Student: What chemical problem does this site pose for a nanobody?

Tutor: The target, a BON domain protein from Planctomycetota, presents helices on which nonpolar side chains lie beside arginines. A binder has to cover greasy surface while accommodating charged groups that are costly to remove from water. All structures and binding effects here are computed predictions, not experimental findings.

Student: The target sequence is: MAQIRANFVRGRKVRSHSSKHSPANPEPLSARVERIIRRFGFEGVHVSSDQSWHVTLTGIVDDVNDRALLVAIARTTPGVTVVRSEITVSKPN

The starting nanobody is: EVKLVESGGGLVQPGGSLRLSCAASGFIYRIIYWAWYRQTPGKQRDLVADILSDGDTGYGDSVKGRFTISRDNTKNTVYLQMNSLKPEDTAVYYCTAIVVLSPSGSVKPASWGQGTQVTVSS

Folding the sequences together gives this model.
């Protein structure tokens, strides 16, 4: 089995997906992506976006499969056109 | 390639219920994330509900308490039970997924499907 963050299955938490629905401040694309990333347990990963709907991922993860998961999360978010990965893979094994 | 097909939409009166389904097909080792989005003309797709592989669920504020996301991993299918429907729920509903294609990894998003229309007429 691919070890897509073995500790990802931690915690049986009931989560309220409370979106920012204020008419004056639509949620930025990066915030939407980052919220999903944090639910997968990646707390040291950050997301920025530009007005071309490009998303850039930064931070450190344990292995290449974690980096691939982060990219997939960004790509499944509507509106994202380009994903740029600046993720560093540490070598914990 | 992993493809998604949404179904179960239709026309319903306010206060009614519908159950949407989304089936994934292709070579799939594991699905680790499902989400439902909806889109009205002229607006961005909004997240309705999602579910992670550990069973953790999330809901948008406007549907919390009325909609329930669930899945059947043996059928590679996600469901959205929609109760107490309102005219504001009228939209095309899309599912999305993040899949693992093999035991060695290969994590990819599934392709978007055509969506399923839900119409709540007052």
């Amino acid at each position: 089995m691919a070890q897509i963050r073995a500790n990802f299955v931690r915690g049986r938490k009931v989560r309220s997906h409370s979106s920012k629905h204020s008419p004056a401040n639509p949620e930025p694309l990066s915030a939407r992506v980052e919220r999903i990333i944090r639910r997968f347990g990646f707390e040291g990963v950050h997301v920025s976006s530009d007005q071309s709907w490009h998303v850039t991922l930064t931070g450190i993860v344990d292995d290449v499969n974690d980096r691939a998961l982060l990219v997939a999360i960004a790509r499944t978010t509507p509106g994202v056109t380009v994903v740029r990965s600046e993720i560093t893979v540490s070598k914990p094994n | 390639e992993v493809k998604l097909v949404e179904s179960g939409g239709g026309l319903v009166q306010p206060g009614g219920s519908l159950r949407l389904s989304c089936a994934a097909s292709g070579f799939i080792y594991r699905i680790i994330y499902w989400a439902w989005y909806r889109q009205t003309p002229g607006k961005q797709r909004d997240l309705v509900a999602d579910i992670l592989s550990d069973g953790d669920t999330g809901y948008g504020d406007s549907v919390k308490g009325r909609f329930t996301i669930s899945r059947d991993n043996t059928k590679n299918t996600v469901y959205l039970q929609m109760n107490s429907l309102k005219p504001e729920d009228t939209a095309v509903y899309y599912c999305t997924a993040i899949v693992v294609l093999s035991p060695s990894g290969s994590v990819k998003p599934a392709s978007w499907g055509q969506g399923t229309q839900v119409t709540v007429s007052s």

Numbering each chain sequentially, without an antibody scheme, where do they meet?

Tutor: The binder's CDR1 places Tyr33 against target Ile36 and Phe40. In CDR2, Asp50 and Asp56 form salt bridges with target Arg39. CDR3 lays Ile98, Val107 and Pro109 along the target helix spanning Ala68 to Thr76, and framework residues surround target Pro78.

Student: The first round makes the binder mutations Tyr59→Phe in CDR2 and Gly105→Ser in CDR3. What happens?

Tutor: Predicted affinity is lower. Tyr59 grazes target His17 and Ser18, whereas phenylalanine, lacking the hydroxyl, holds no lasting contact. Ser105 still brushes target Asn65 but loses Ala2. Such faint contacts explain little.

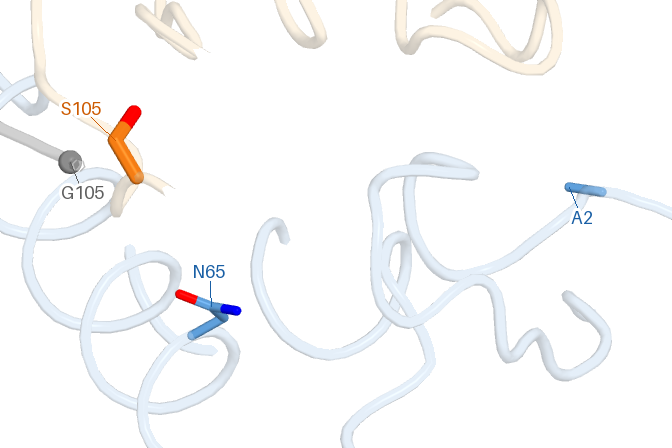
Gly105→Ser near target Ala2 and Asn65, with the old residue gray, the new orange and the target blue. Here and below, any dashes link polar atoms that lie close in one sampled model; only those that persist from model to model count as bonds in the text.

Student: Back on the starting design, what about Ser102→Val and Val107→Met in CDR3?

Tutor: That ranks far lower, with no reliable binding geometry. Ser102 has no regular partner, but Val107 rests on target Ala68 and Leu69. A long, flexible methionine may fit poorly there, though either mutation could be responsible.

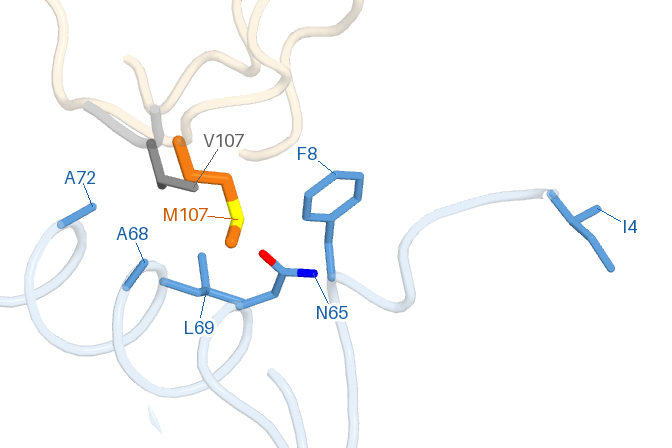
Val107→Met beside target Asn65, Ala68, Leu69 and Ala72.

Student: And Ile98→Leu with Val107→Ile, in the same loop?

Tutor: The pair is predicted to be severely damaging, and the binder cannot be placed with confidence. Ile98 nestles among target Leu69, Ala72, Ile73 and Thr76. Leucine moves the branch point, while isoleucine at 107 adds a carbon. Both remain nonpolar, which suggests that shape matters along this helix.

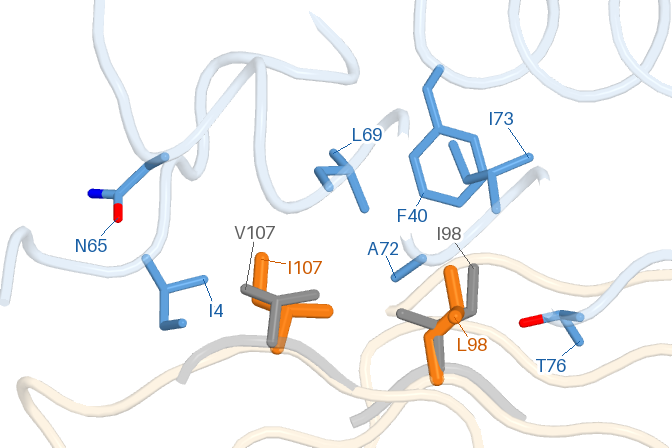
Ile98→Leu and Val107→Ile with target Leu69, Ala72, Ile73 and Thr76.

Student: How do Arg30→Trp, Thr57→Tyr, Ile98→Tyr and Gly105→Val fare, across all three loops?

Tutor: Predicted affinity is much lower, and no dependable complex emerges. Of the original residues, only Ile98 is firmly engaged. Tyrosine could crowd its niche, but the other mutations obscure the cause.

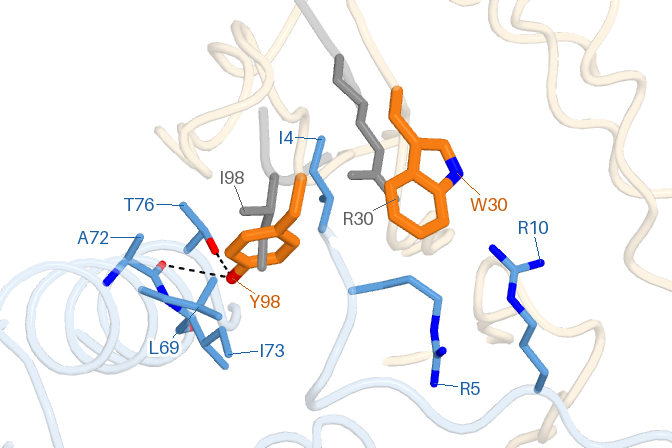
Ile98→Tyr and Arg30→Trp with target Ile4, Arg5, Leu69 and Ile73.

Student: What of Ile98→Asp and Ser104→Thr in CDR3?

Tutor: This ranks far lower too, with its placement uncertain. Ser104 only skims target Ala2 and Asn65. The likelier problem is aspartate at 98, which would bury a charge against mostly nonpolar surface.

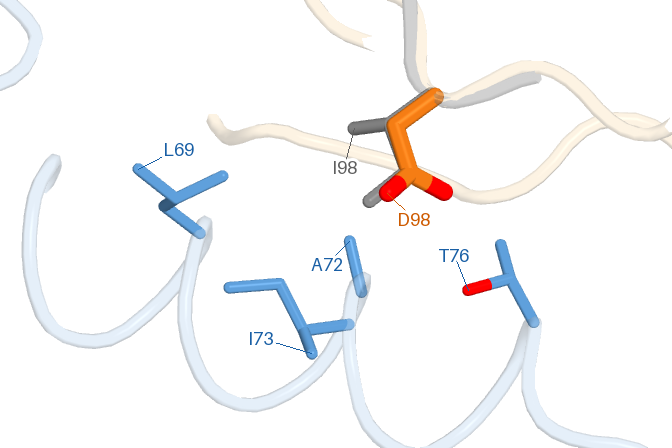
Ile98→Asp, laid onto the earlier pose, among target Leu69, Ala72, Ile73 and Thr76.

Student: Next come Asp56→Glu in CDR2 and Val100→Tyr in CDR3.

Tutor: The modelled interface deteriorates. Glu56 keeps the charge but gives up the salt bridge to target Arg39, lying against Arg12 and Val14 instead. Position 100 merely trades a glancing contact with target Ile4 for one with Leu69. A longer acid need not keep the same partner.

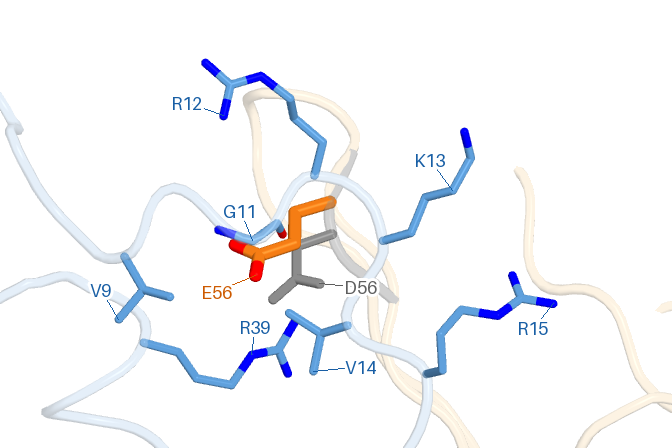
Asp56→Glu with target Arg12, Val14 and Arg39.

Student: And Asp56→Tyr with Ala97→Leu in CDR3?

Tutor: Predicted affinity is far lower, with no trustworthy pose. Tyrosine cannot form the salt bridge to target Arg39, and leucine adds bulk where Ala97 just reaches target Thr76. Either could contribute. The starting nanobody remains the best design so far.

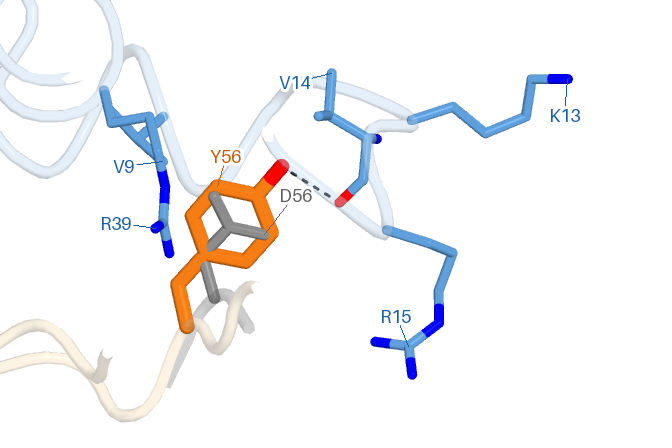
Asp56→Tyr near target Lys13, Val14 and Arg39.

Student: What do Gly58→Glu in CDR2 and Ser106→Pro in CDR3 do?

Tutor: The modelled interface improves, and both are carried forward. Gly58 hardly meets the target, but Glu58 forms salt bridges with target Arg35 and Arg39 as the pose shifts. An acid plausibly suits these neighbouring positive charges. Pro106, like the serine, only brushes target Asn65, though it might help by stiffening the loop.

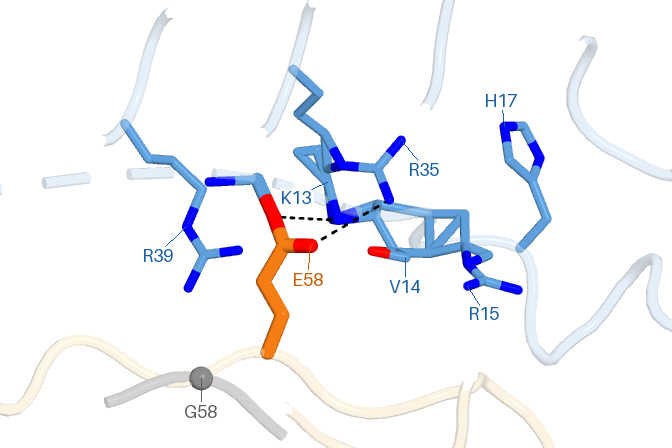
Gly58→Glu with target His17, Arg35 and Arg39.

Student: From that design, what about Asp54→Ser and Glu58→Tyr in CDR2?

Tutor: They are predicted to be very damaging. Position 54 has no stable contact before or after. Tyr58 leans on target Arg35 but loses the salt bridges, which points to the value of negative charge here.

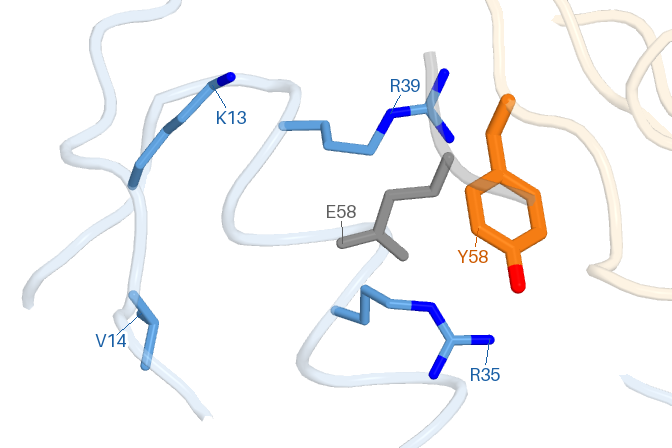
Glu58→Tyr beside target Arg35 and Arg39.

Student: How about Tyr33→Phe in CDR1 and Val107→Pro in CDR3?

Tutor: This ranks higher and becomes the best design so far. Phe33 still meets target Ile36 and Phe40 without the hydroxyl. Pro107 retains target Asn65 and Leu69 but releases Ala68. As the pose shifts, binder Pro109 gains target Arg75 and binder Ile32 leaves Leu69. The contacts show no obvious net gain; perhaps consecutive prolines hold CDR3 in a suitable shape.

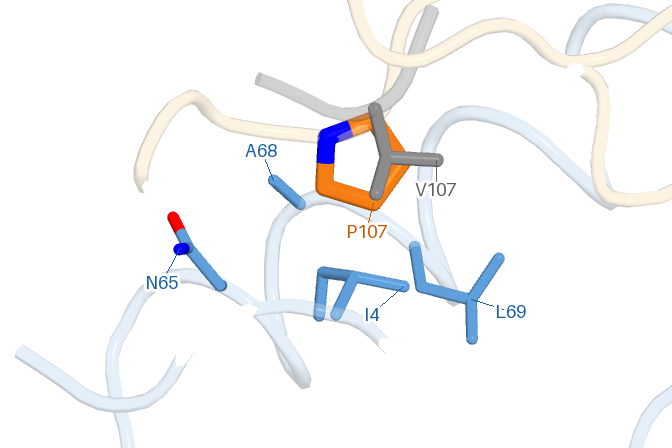
Val107→Pro against target Asn65, Ala68 and Leu69.

Student: And Arg30→Trp in CDR1 with Leu52→Trp in CDR2?

Tutor: Predicted affinity is much lower, and the binder finds no convincing position. Arg30 is peripheral, but Leu52 fits against target Val9, Arg39 and Phe40, where a large indole ring may not have room.

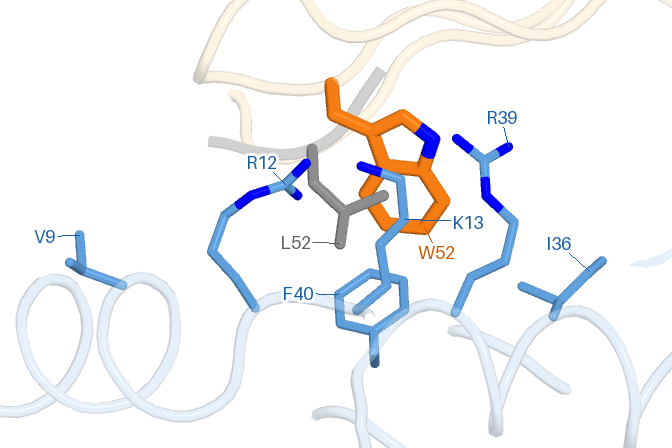
Leu52→Trp among target Val9, Ile36, Arg39 and Phe40.

Student: What happens with Ser53→Asp and Asp56→Ser in CDR2?

Tutor: The pair is predicted to be tolerated, ranking about the same, and is not kept. Position 53 loses a faint touch on target Val9. Ser56 only grazes target Arg39, giving up the salt bridge and the contact with Lys13. That bridge seems dispensable here, perhaps because binder Asp50 and Glu58 can satisfy the arginine.

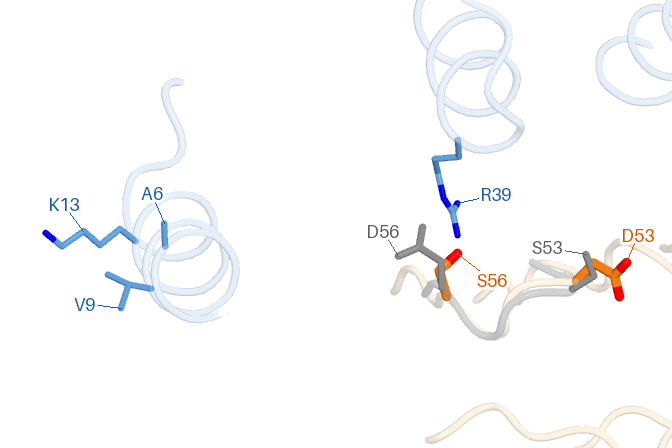
Asp56→Ser and Ser53→Asp with target Val9, Lys13 and Arg39.

Student: Then Arg30→Gly, Leu52→Ile, Glu58→Gln and Pro109→Asn, spread over the three loops?

Tutor: The design ranks far lower and adopts a different pose. Gln58 leaves target Arg35 and Arg39 for Arg75, Val82 and Val83, hydrogen bonding to the Val83 backbone. Ile52 moves to target Arg75 and Thr76, Asn109 bonds to the backbone of target Asn65, and Gly30 has no partner. Losing the acid may help dislodge the binder, and the new contacts evidently do not compensate.

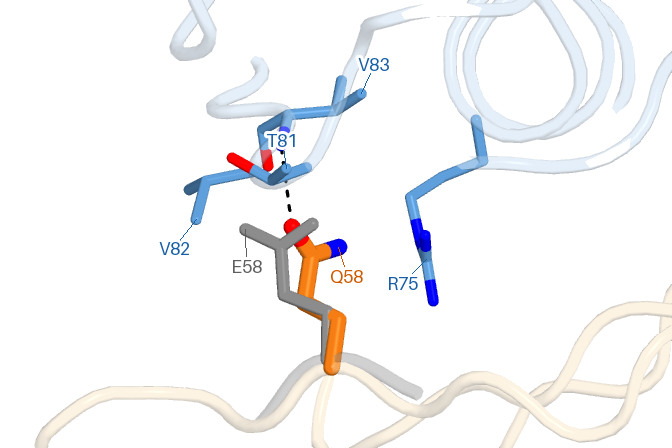
Glu58→Gln, with the old binder laid onto the new pose, near target Arg75, Val82 and Val83.

Student: What about Tyr29→Val in CDR1 and Gly105→Lys in CDR3?

Tutor: Predicted affinity is lower. Position 29 stays unengaged and 105 still skims target Asn65, but neighbouring Ser104 loses its backbone hydrogen bond to that asparagine. Glycine may permit a turn that other residues strain.

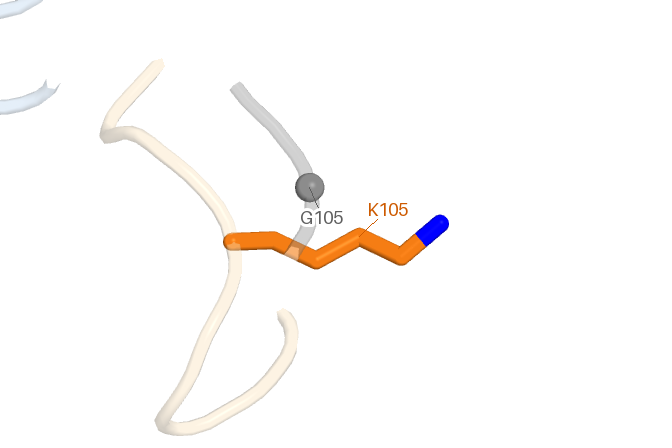
Gly105→Lys, with no target residue close enough to draw.

Student: How do Ser53→Lys, Asp54→Ser and Asp56→Ser in CDR2 fare with Lys108→Leu in CDR3?

Tutor: Together they are predicted to be advantageous, giving a new best design so far. Ser56 replaces the salt bridge to target Arg39 with hydrogen bonding, partly through backbone. Positions 53 and 54 let go of target Val9, and 108 still only brushes Ala72. Since Asp56→Ser also appears in a neutral round, its effect may depend on its neighbours, and no single mutation can take the credit.

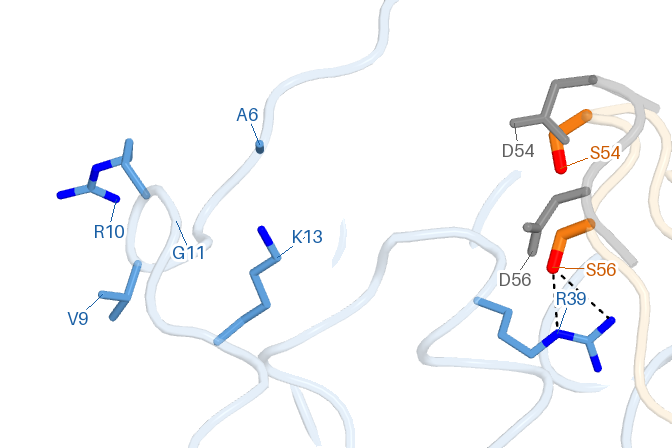
Asp56→Ser and Asp54→Ser near target Val9, Lys13 and Arg39.

Student: On that background, what of Ala35→Asp in CDR1 and Gly105→Tyr in CDR3?

Tutor: The modelled interface deteriorates sharply. Asp35 gains a salt bridge to target Arg32 where alanine has no partner, and Tyr105 stays marginal, but binder Ser104 again loses its bond to target Asn65. A distorted turn, or the cost of dehydrating the aspartate, could outweigh the new bridge.

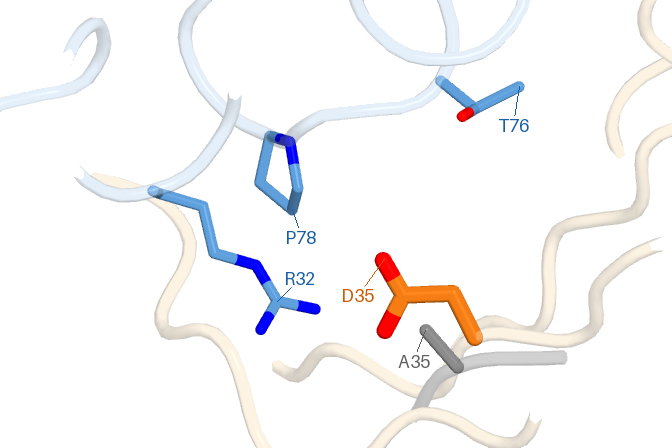
Ala35→Asp with target Arg32, Thr76 and Pro78.

Student: And Pro107→Gly with Pro109→Ser in CDR3?

Tutor: Predicted affinity is far lower. Position 107 loses target Asn65 and Leu69, 109 loses Ala72 and Arg75, and the Ser104 hydrogen bond disappears. Binder Leu108 picks up target Ala68 and Leu69, and Ile98 gains Thr76, without making up the loss. The prolines probably supply both packing and rigidity.

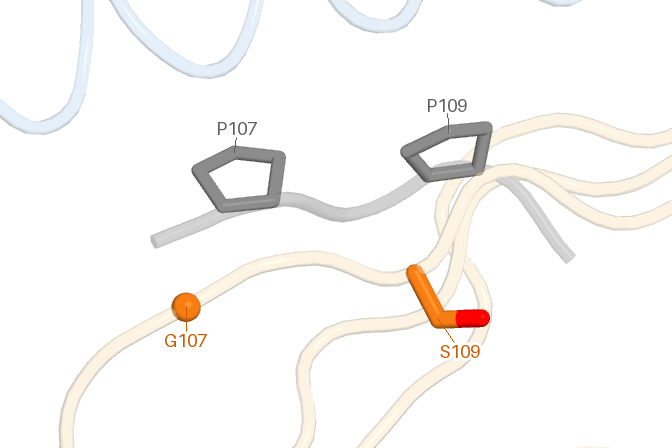
Pro107→Gly and Pro109→Ser, with the old binder laid onto the new pose and no target residue close enough to draw.

Student: What do Asp50→Ser and Glu58→Asp do in CDR2?

Tutor: They rank far lower, leaving no credible pose. Serine removes an acid paired with target Arg39, while aspartate shortens the one reaching Arg35 and Arg39. Together they probably undermine the charged side of the interface.

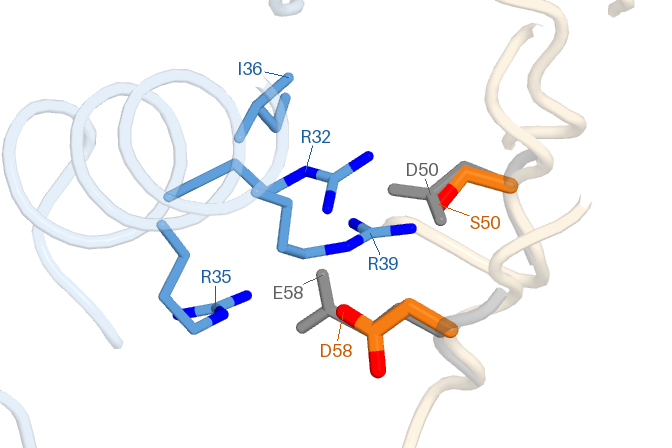
Glu58→Asp and Asp50→Ser, laid onto the earlier pose, with target Arg32, Arg35, Ile36 and Arg39.

Student: Which design is best overall?

Tutor: The one carrying Tyr33→Phe, Ser53→Lys, Asp54→Ser, Asp56→Ser, Gly58→Glu, Ser106→Pro, Val107→Pro and Lys108→Leu. It ranks far higher than the start, and its interface is confidently predicted. Its sequence is: EVKLVESGGGLVQPGGSLRLSCAASGFIYRIIFWAWYRQTPGKQRDLVADILKSGSTEYGDSVKGRFTISRDNTKNTVYLQMNSLKPEDTAVYYCTAIVVLSPSGPPLPASWGQGTQVTVSS

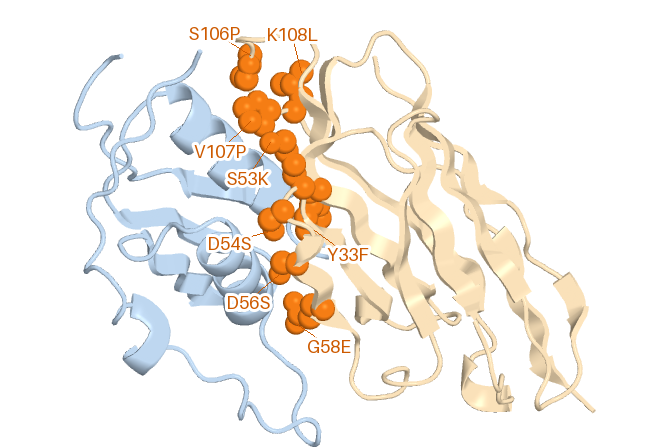
The final complex, with the target pale blue, the binder pale orange and side chains that differ from the start as orange spheres.

Student: So what does this target want from a binder?

Tutor: The predictions favor acids facing target Arg35 and Arg39, specifically binder Asp50 and the longer Glu58, while a small polar serine suffices at 56. They favor closely fitting nonpolar groups elsewhere: Phe33 and Leu52 around target Phe40, Ile98 against target Leu69, Ala72 and Ile73, and prolines at 107 and 109 along the same helix. Framework Tyr37, Arg45 and Trp112 cover target Pro78, though no round tests them.

Because the mutations come in groups, the warnings are inferences. The predictions argue against removing the charge at 58, weakening the acids at 50 and 58 together, reshaping Ile98, enlarging Leu52 or swapping the contacting prolines for flexible residues. They also favor keeping Gly105, which may preserve the turn that lets binder Ser104 hydrogen bond to target Asn65.